The target was a Sel1 repeat-containing protein from Rhodanobacteraceae: MKGRDQRYKTALKLMQRGGDVAKAHALLAAAADDGDAFSIYALGTWRLHGFFLKKNLREAARLLRLAADADVAYACFDLAICYEQGEGVKKNLSHAAKYYLRAFLLGDEESAASVERIFCWYGSELNLRAISKEFVRATRLS

The starting binder was a nanobody (VHH), numbered sequentially along its chain: QVQLVESGGGLVQPGRSLRLSCAASGYIAKGLLMAWYRQAPGKQRELVASILRDGWMKYADSVKGRFTISRDNGKNTVYLQMNSLKPEDTAVYYCNVGGTSYWGQGTQVTVSS

Predicted structure:
């Protein structure tokens, strides 16, 4: 929970106690309006899965992109799935690969298997220059 | 190619506790939603609890305050702590990932005096 907005923390505690969804949503929405990346990510996943809110894939992808731009690793992973499957965005395997790689480099180790899968299955269709530049950039920060 | 293995079921007296585990293997661990369902004889399978990768969770009204769902993302494992068990909790409990068609074989929970 380090780096989380206090409103995010309060909303999470509220829902762990089986509390009011509308109150938790209002707290997250306020934090997201102020630019809190983890609150933006949470609302993105709620829209992606129909979790507490009505499922909305286009809105989910928009929110996931905002959170991914703020380097939320899980948002990168979820957005990569959206691109791989064409959920809320037009299917794009190169974007999927790039976002899986970015998620991995941000610390989401589960993404490595998805990068390997995409290379094995679709390697000839990928924009390898863009993907290679992202990998080189990240590895120089050892 | 997904494998889901539930464990922890058993026969217990009312008021006792059980802890269920479900280990997911394969890269379906990229499934962002993990859930427990249950099915009693002659009834439809129902959602018991679900949890998102970042810890958001919800429960069926019938289990709120008694059951706790949790997950270990590093082990791709979801848990269900079931306290204050009642005879009406008797069912086969199944885990599921992301609303997929992948299900384990289930684990039987029987609450009887």
């Amino acid at each position: 929970m380090k780096g989380r907005d206090q409103r995010y923390k309060t909303a999470l505690k509220l829902m762990q106690r089986g509390g009011d969804v509308a109150k938790a949503h209002a707290l997250l929405a306020a934090a997201a309006d102020d630019g809190d990346a983890f609150s933006i990510y949470a609302l993105g996943t709620w829209r992606l899965h129909g979790f507490f809110l009505k499922k909305n894939l286009r809105e989910a992808a928009r929110l996931l992109r905002l959170a991914a731009d703020a380097d939320v690793a899980y948002a990168c992973f979820d957005l990569a799935i959206c691109y791989e499957q064409g959920e809320g965005v037009k299917k794009n395997l190169s974007h999927a690969a790039k976002y899986y790689l970015r998620a991995f480099l941000l610390g989401d180790e589960e993404s490595a298997a998805s990068v390997e899968r995409i290379f094995c299955w679709y390697g000839s269709e990928l924009n390898l220059r863009a993907i290679s530049k992202e990998f080189v950039r990240a590895t120089r920060l050892s | 190619q997904v494998q889901l293995v539930e464990s922890g079921g058993g026969l217990v007296q009312p008021g006792r506790s059980l802890r269920l585990s479900c280990a997911a293997s394969g890269y379906i661990a990229k499934g962002l939603l993990m859930a427990w369902y249950r099915q009693a004889p002659g009834k439809q399978r129902e959602l018991v609890a679900s949890i998102l990768r970042d810890g958001w969770m919800k429960y069926a009204d019938s289990v709120k305050g008694r059951f706790t769902i949790s997950r270990d993302n590093g082990k791709n494992t979801v848990y269900l702590q079931m306290n204050s068990l009642k005879p009406e909790d008797t069912a086969v409990y199944y885990c599921n990932v992301g609303g997929t068609s992948y299900w384990g074989q289930g684990t039987q929970v029987t609450v009887s005096s």

All structures and binding outcomes described here were computed predictions, not measurements.

The first step changed Leu32 to Phe in the binder's CDR1, where the leucine lay against target Phe77 and Asp78. The variant came out far behind the starting design in the prediction, so the start remained the current lead. No reliable binding pose was found. The rigid ring may have fitted poorly among its neighbours, but there were no contacts from which to confirm this.

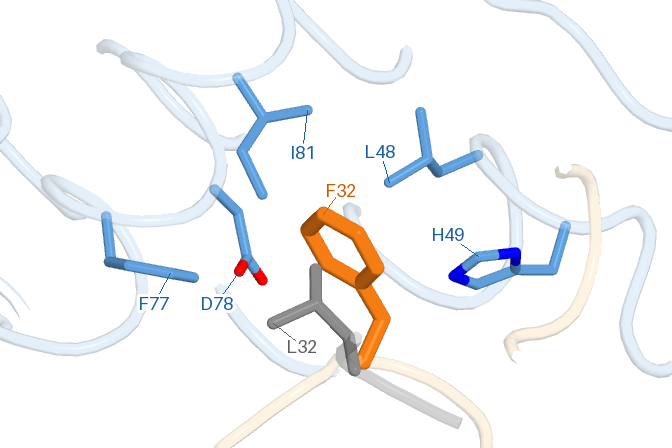
Binder Leu32 to Phe, with the old side chain in gray, the new one in orange and target residues including Phe77, Asp78 and Ile81 in blue. In every panel, a dashed line is a polar contact in that particular model; only those that persist from model to model count as bonds in the text.

In CDR2, binder Leu52, which rested on target His49 and Phe51, was changed to Asp. This put the design far behind the current lead in the prediction, and it could not be placed on the target with confidence. Burying a carboxylate against a largely aromatic surface probably cost hydration without supplying a good partner in return.

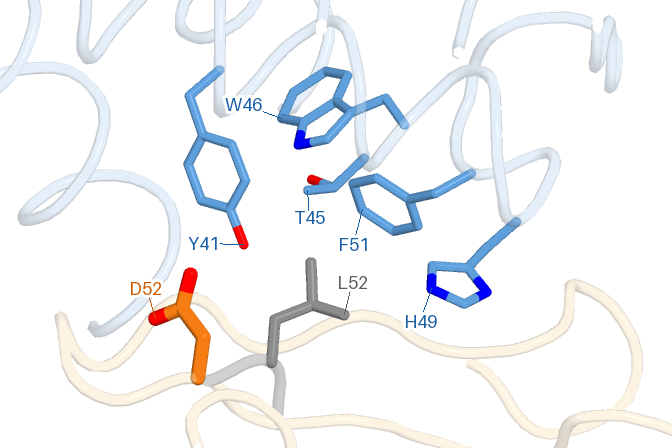
Binder Leu52 to Asp, shown with target Thr45, Trp46, His49 and Phe51.

The next step changed binder Gly55 to Trp, at a CDR2 position that only grazed target Leu12. In the prediction, the variant came out behind. The tryptophan contacted target Leu12 and Tyr74, and the pose shifted. Binder Lys30 gained a salt bridge to target Glu110, and binder Leu52 reached target Thr45 and Trp46. However, binder Arg53 lost its salt bridges to target Asp108 and Glu110, and binder Leu33 left target Phe51. Making room for the ring apparently cost more than it returned.

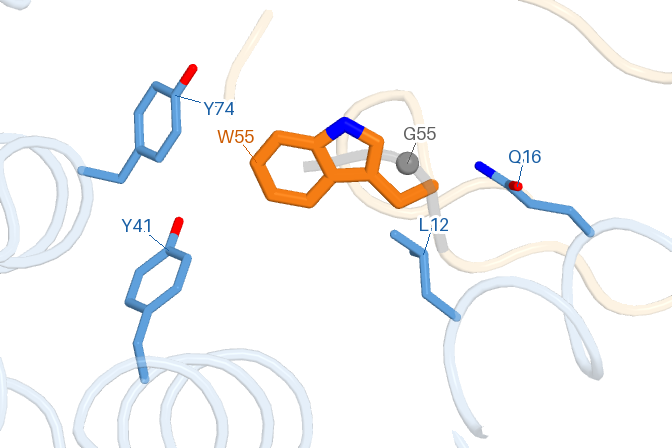
Binder Gly55 to Trp, with target Leu12, Gln16, Tyr41 and Tyr74.

Binder Leu52 to Pro replaced the side chain lying on target His49 and Phe51 with a small ring. The prediction left this design far behind the current lead, with no dependable pose. Proline has less reach than leucine and lacks a backbone NH, so it may have both removed the contact and distorted CDR2.

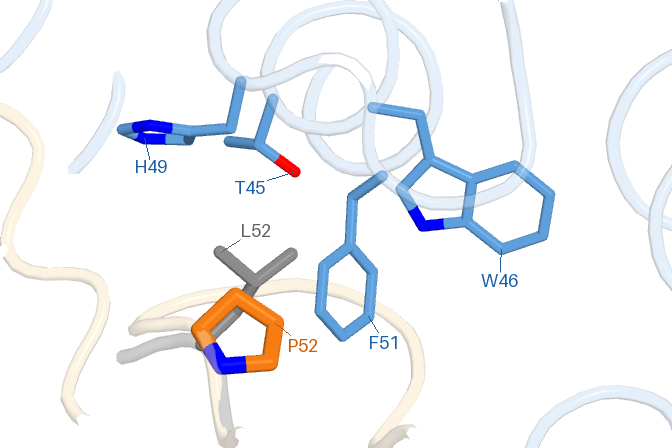
Binder Leu52 to Pro, laid onto the earlier design's pose beside target Trp46, His49 and Phe51.

Binder Gly55, with its marginal contact to target Leu12, was then changed to Arg. The design came out far behind in the prediction. The arginine touched target Leu12 and hydrogen-bonded to target Tyr8, but sat close to the like charge of target Arg4. Binder Arg53 exchanged its salt bridges with target Asp108 and Glu110 for one with Asp78, while binder Leu52 and Leu33 gained and lost the same contacts as with Trp55. Both large side chains thus seemed to disturb the loop, and charge repulsion may explain the greater penalty here.

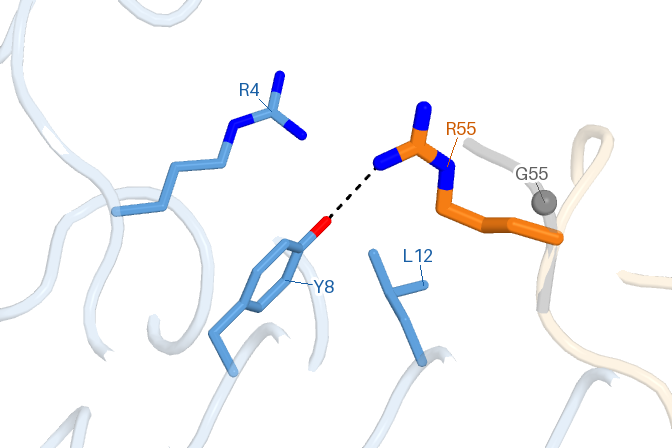
Binder Gly55 to Arg, with target Arg4, Tyr8 and Leu12.

In CDR1, binder Leu33, which contacted target Phe51, was changed to Gln. The variant came out about level with the current lead in the prediction and was not kept. Glutamine maintained the contact with target Phe51 and added His49, suggesting that this position did not need a strictly hydrophobic side chain.

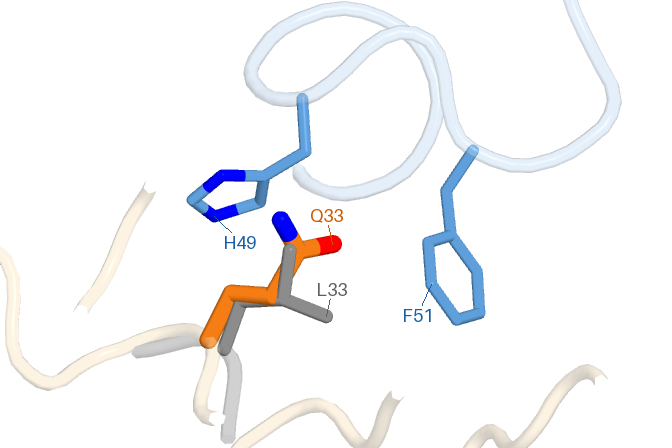
Binder Leu33 to Gln, next to target His49 and Phe51.

One step combined binder Lys30 to Phe and Leu32 to Tyr in CDR1 with Ser50 to Leu in CDR2. Lys30 had brushed target Phe77 and Ile81, Leu32 had lain on target Phe77 and Asp78, and Ser50 had just reached target Phe51. The prediction placed the combination roughly even with the current lead, and it was set aside. Phe30 lightly touched target Phe77 and Glu110, as Tyr32 did target His49 and Ile81. Leu50 settled on target Phe51, which binder Leu33 left. Gains and losses may have cancelled, and an aromatic residue at position 32 was evidently tolerable in this context.

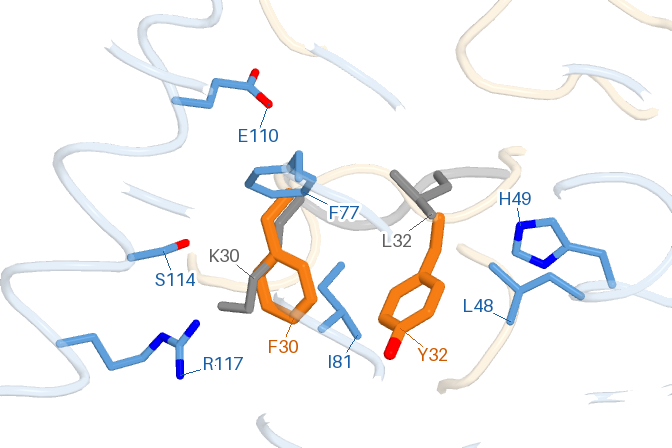
Binder Leu32 to Tyr and Lys30 to Phe, with target His49, Phe77, Ile81 and Glu110.

Binder Asp54 to Tyr altered a CDR2 residue that sat against target Tyr41. This variant fell behind in the prediction. The new ring contacted target Tyr41 and Tyr74, but binder Leu33 lost target Phe51 and binder Lys58 lost target Phe52. Added bulk on one side of the loop may have loosened the other.

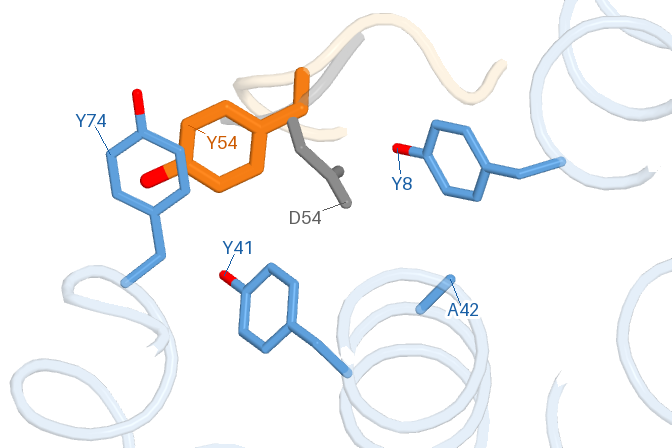
Binder Asp54 to Tyr, among target Tyr8, Tyr41, Ala42 and Tyr74.

Binder Leu52, the neighbour of target His49 and Phe51, was next changed to Tyr. The result was far behind the current lead in the prediction, and no trustworthy pose emerged. Although aromatic rings often pair well, tyrosine was probably too long and rigid for the space that leucine occupied.

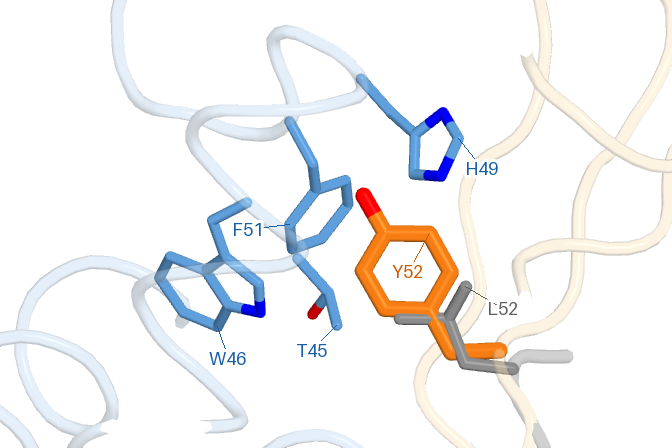
Binder Leu52 to Tyr, with target Thr45, Trp46, His49 and Phe51.

The following step changed binder Trp56 to Val in CDR2. The tryptophan had filled a pocket formed by target Tyr8, Ala11, Leu12, Met15, Leu28, Ala42, Trp46 and Phe51, and had hydrogen-bonded to Tyr8. In the prediction the variant came out far behind, without a credible placement. Valine is hydrophobic, but was likely too short to fill this cavity between the target's helices.

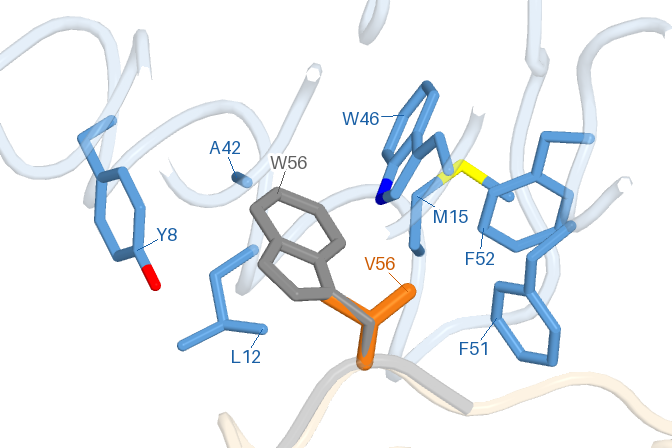
Binder Trp56 to Val, laid onto the earlier design's pose among target Tyr8, Leu12, Met15 and Trp46.

Binder Leu33 to Pro again varied the CDR1 residue resting on target Phe51. The design came out ahead in the prediction and became the current lead. Proline lay against target His49 instead, and binder Arg53 lost its salt bridge to target Glu110. These contacts did not by themselves explain the gain; proline's restricted backbone may have held CDR1 in a favorable shape.

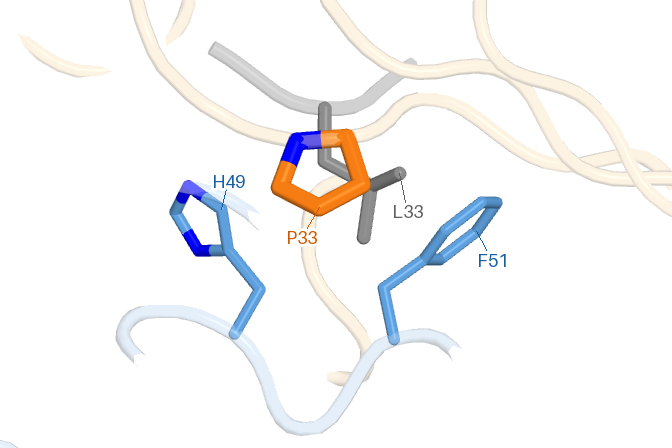
Binder Leu33 to Pro, next to target His49 and Phe51.

With Pro33 in place, binder Arg53 in CDR2 was changed to Tyr. The arginine had leaned on target Tyr74 and formed a salt bridge with target Asp108. The prediction put the variant far behind. The binder adopted a different pose, with Tyr53 against target Tyr41, which suggested that the lost charge pair had helped to orient it.

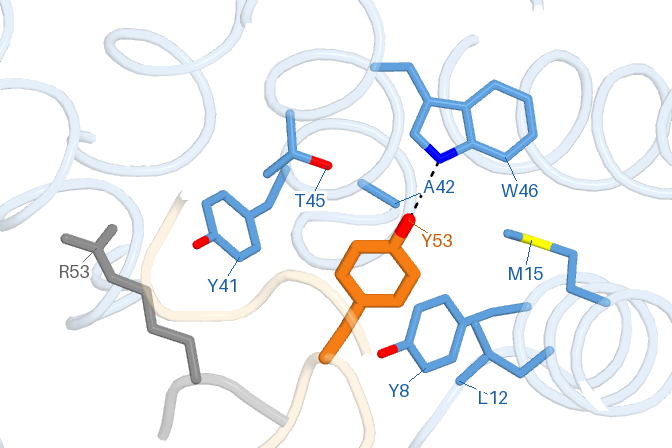
Binder Arg53 to Tyr, with the old binder laid onto the new pose near target Tyr8, Tyr41 and Trp46.

Three binder CDR1 changes were then made together: Lys30 to Leu, Gly31 to Arg and Pro33 to Leu. In the current lead, Lys30 contacted target Phe77 and Glu110, formed salt bridges with Asp108 and Glu110, and hydrogen-bonded to the Glu110 backbone. Gly31 skimmed target His49, Phe77 and Asp78, and Pro33 rested on His49. The combination came out behind in the prediction. Leu30 made no stable contact, Arg31 met target Phe77, Leu33 covered target His49 and Phe51, and binder Ile28 reached target Ile81. Losing the lysine's polar contacts or the proline's rigidity could have been responsible, but the step did not separate the changes.

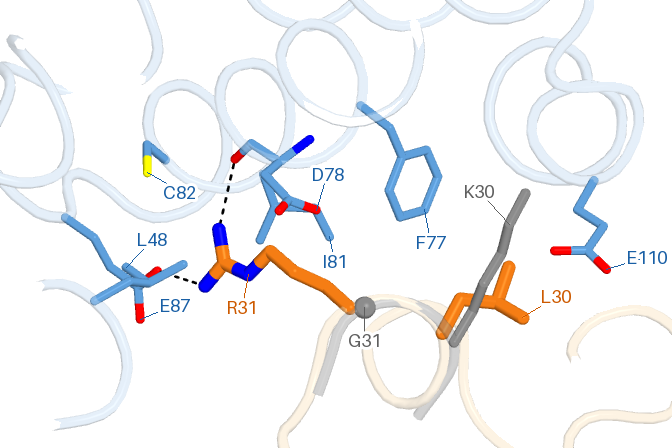
Binder Gly31 to Arg and Lys30 to Leu, with target Phe77, Asp78, Ile81 and Glu110.

Binder Leu52 to Tyr was repeated in the Pro33 background, where the leucine contacted target Phe51. It again finished far behind in the prediction and gave no reliable pose. Taken with the aspartate and proline variants, this pointed to a site suited to a medium-sized aliphatic side chain on an undistorted backbone.

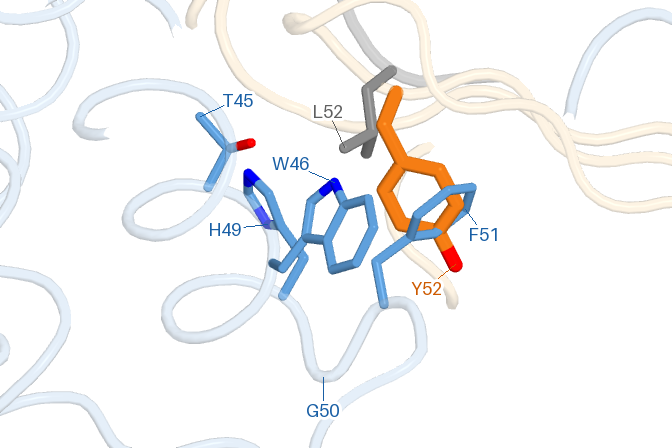
Binder Leu52 to Tyr, laid onto the earlier design's pose beside target His49, Gly50 and Phe51.

Binder Arg53 to Ile removed the side chain that lay on target Tyr74 and paired with target Asp108. This design came out far behind the current lead in the prediction. Isoleucine contacted target Tyr41 and Tyr74, but in a different pose. As with tyrosine, an uncharged contact seemed unable to substitute for a long, positive side chain reaching the acidic patch.

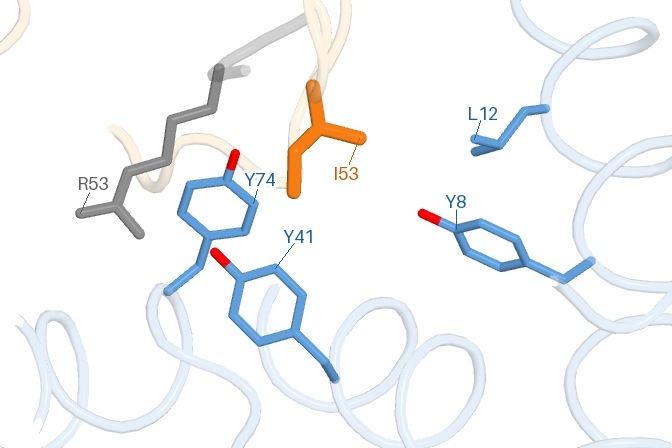
Binder Arg53 to Ile, with the old binder laid onto the new pose near target Tyr41 and Tyr74.

In CDR2, binder Met57, which lay against target Gln16, was changed to Ala. The variant moved ahead in the prediction and became the current lead. Alanine only brushed target Met15, Gln16, Phe51 and Phe52. Elsewhere, binder Ser50 gained contact with target Phe51, binder Leu52 reached target Thr45, and binder Tyr59 hydrogen-bonded to the backbone of target Gln16. Binder Trp56 lost its hydrogen bond to target Tyr8, and binder Lys64 left target Gly18. Trimming the methionine probably allowed neighbouring residues to settle closer to the target.

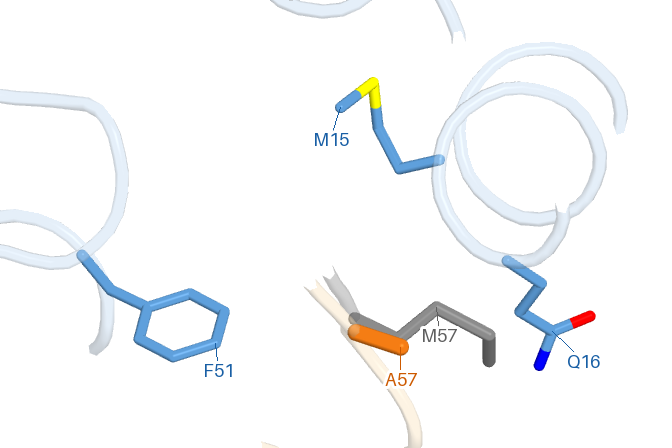
Binder Met57 to Ala, with target Met15, Gln16 and Phe51.

The design carrying Pro33 and Ala57 then received Ile28 to Gly and Ala29 to Leu in CDR1, together with Trp56 to Phe. Neither CDR1 residue had a stable target contact, whereas Trp56 occupied the pocket around target Leu12, Met15 and Trp46. The combination came out ahead in the prediction, and all three changes were kept. Gly28 and Leu29 also lacked stable contacts, and Phe56 retained the tryptophan's partners except target Phe51. The backbone of binder framework residue Gly74 gained a hydrogen bond to target Glu110, while binder Leu52 left target Thr45. A phenyl ring appeared sufficient for the pocket, although the gain could not be assigned to any one change.

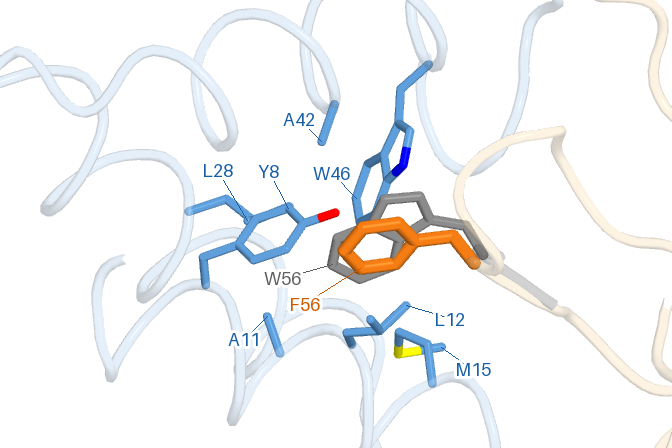
Binder Trp56 to Phe, among target Tyr8, Leu12, Met15, Leu28 and Trp46.

This design was the best overall, far ahead of the start in the prediction and with a confidently modelled interface: QVQLVESGGGLVQPGRSLRLSCAASGYGLKGLPMAWYRQAPGKQRELVASILRDGFAKYADSVKGRFTISRDNGKNTVYLQMNSLKPEDTAVYYCNVGGTSYWGQGTQVTVSS

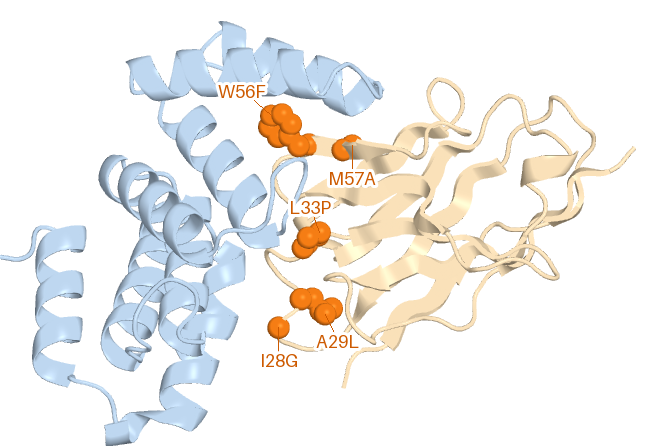
The whole final complex, with the target in pale blue, the binder in pale orange and side chains that differ from the start as orange spheres.

Overall, the predictions favored an interface carried mainly by CDR2. Binder position 56 called for an aromatic ring, Phe or Trp, in the pocket lined by target Tyr8, Leu12, Met15 and Trp46. Leucine was preferred at binder position 52, against target His49 and Phe51, and arginine at 53, across target Tyr74 and paired with Asp108 and Glu110. Around these anchors, the smaller binder residues Asp54, Gly55 and Ala57 fared better than the larger alternatives tried. In CDR1, Pro33 was favored beside target His49. The final model also placed binder Tyr27 on target Arg117 and Trp121, binder Lys30 on target Phe77 and Glu110, and binder Lys58 on target Phe51 and Phe52, although none of these was varied alone.

The predictions disfavored shrinking binder position 56 to Val, placing Asp, Pro or Tyr at 52, removing the positive charge at 53, and introducing Phe alone at 32. They also argued against added bulk at binder positions 54 and 55, especially a positive side chain near target Arg4.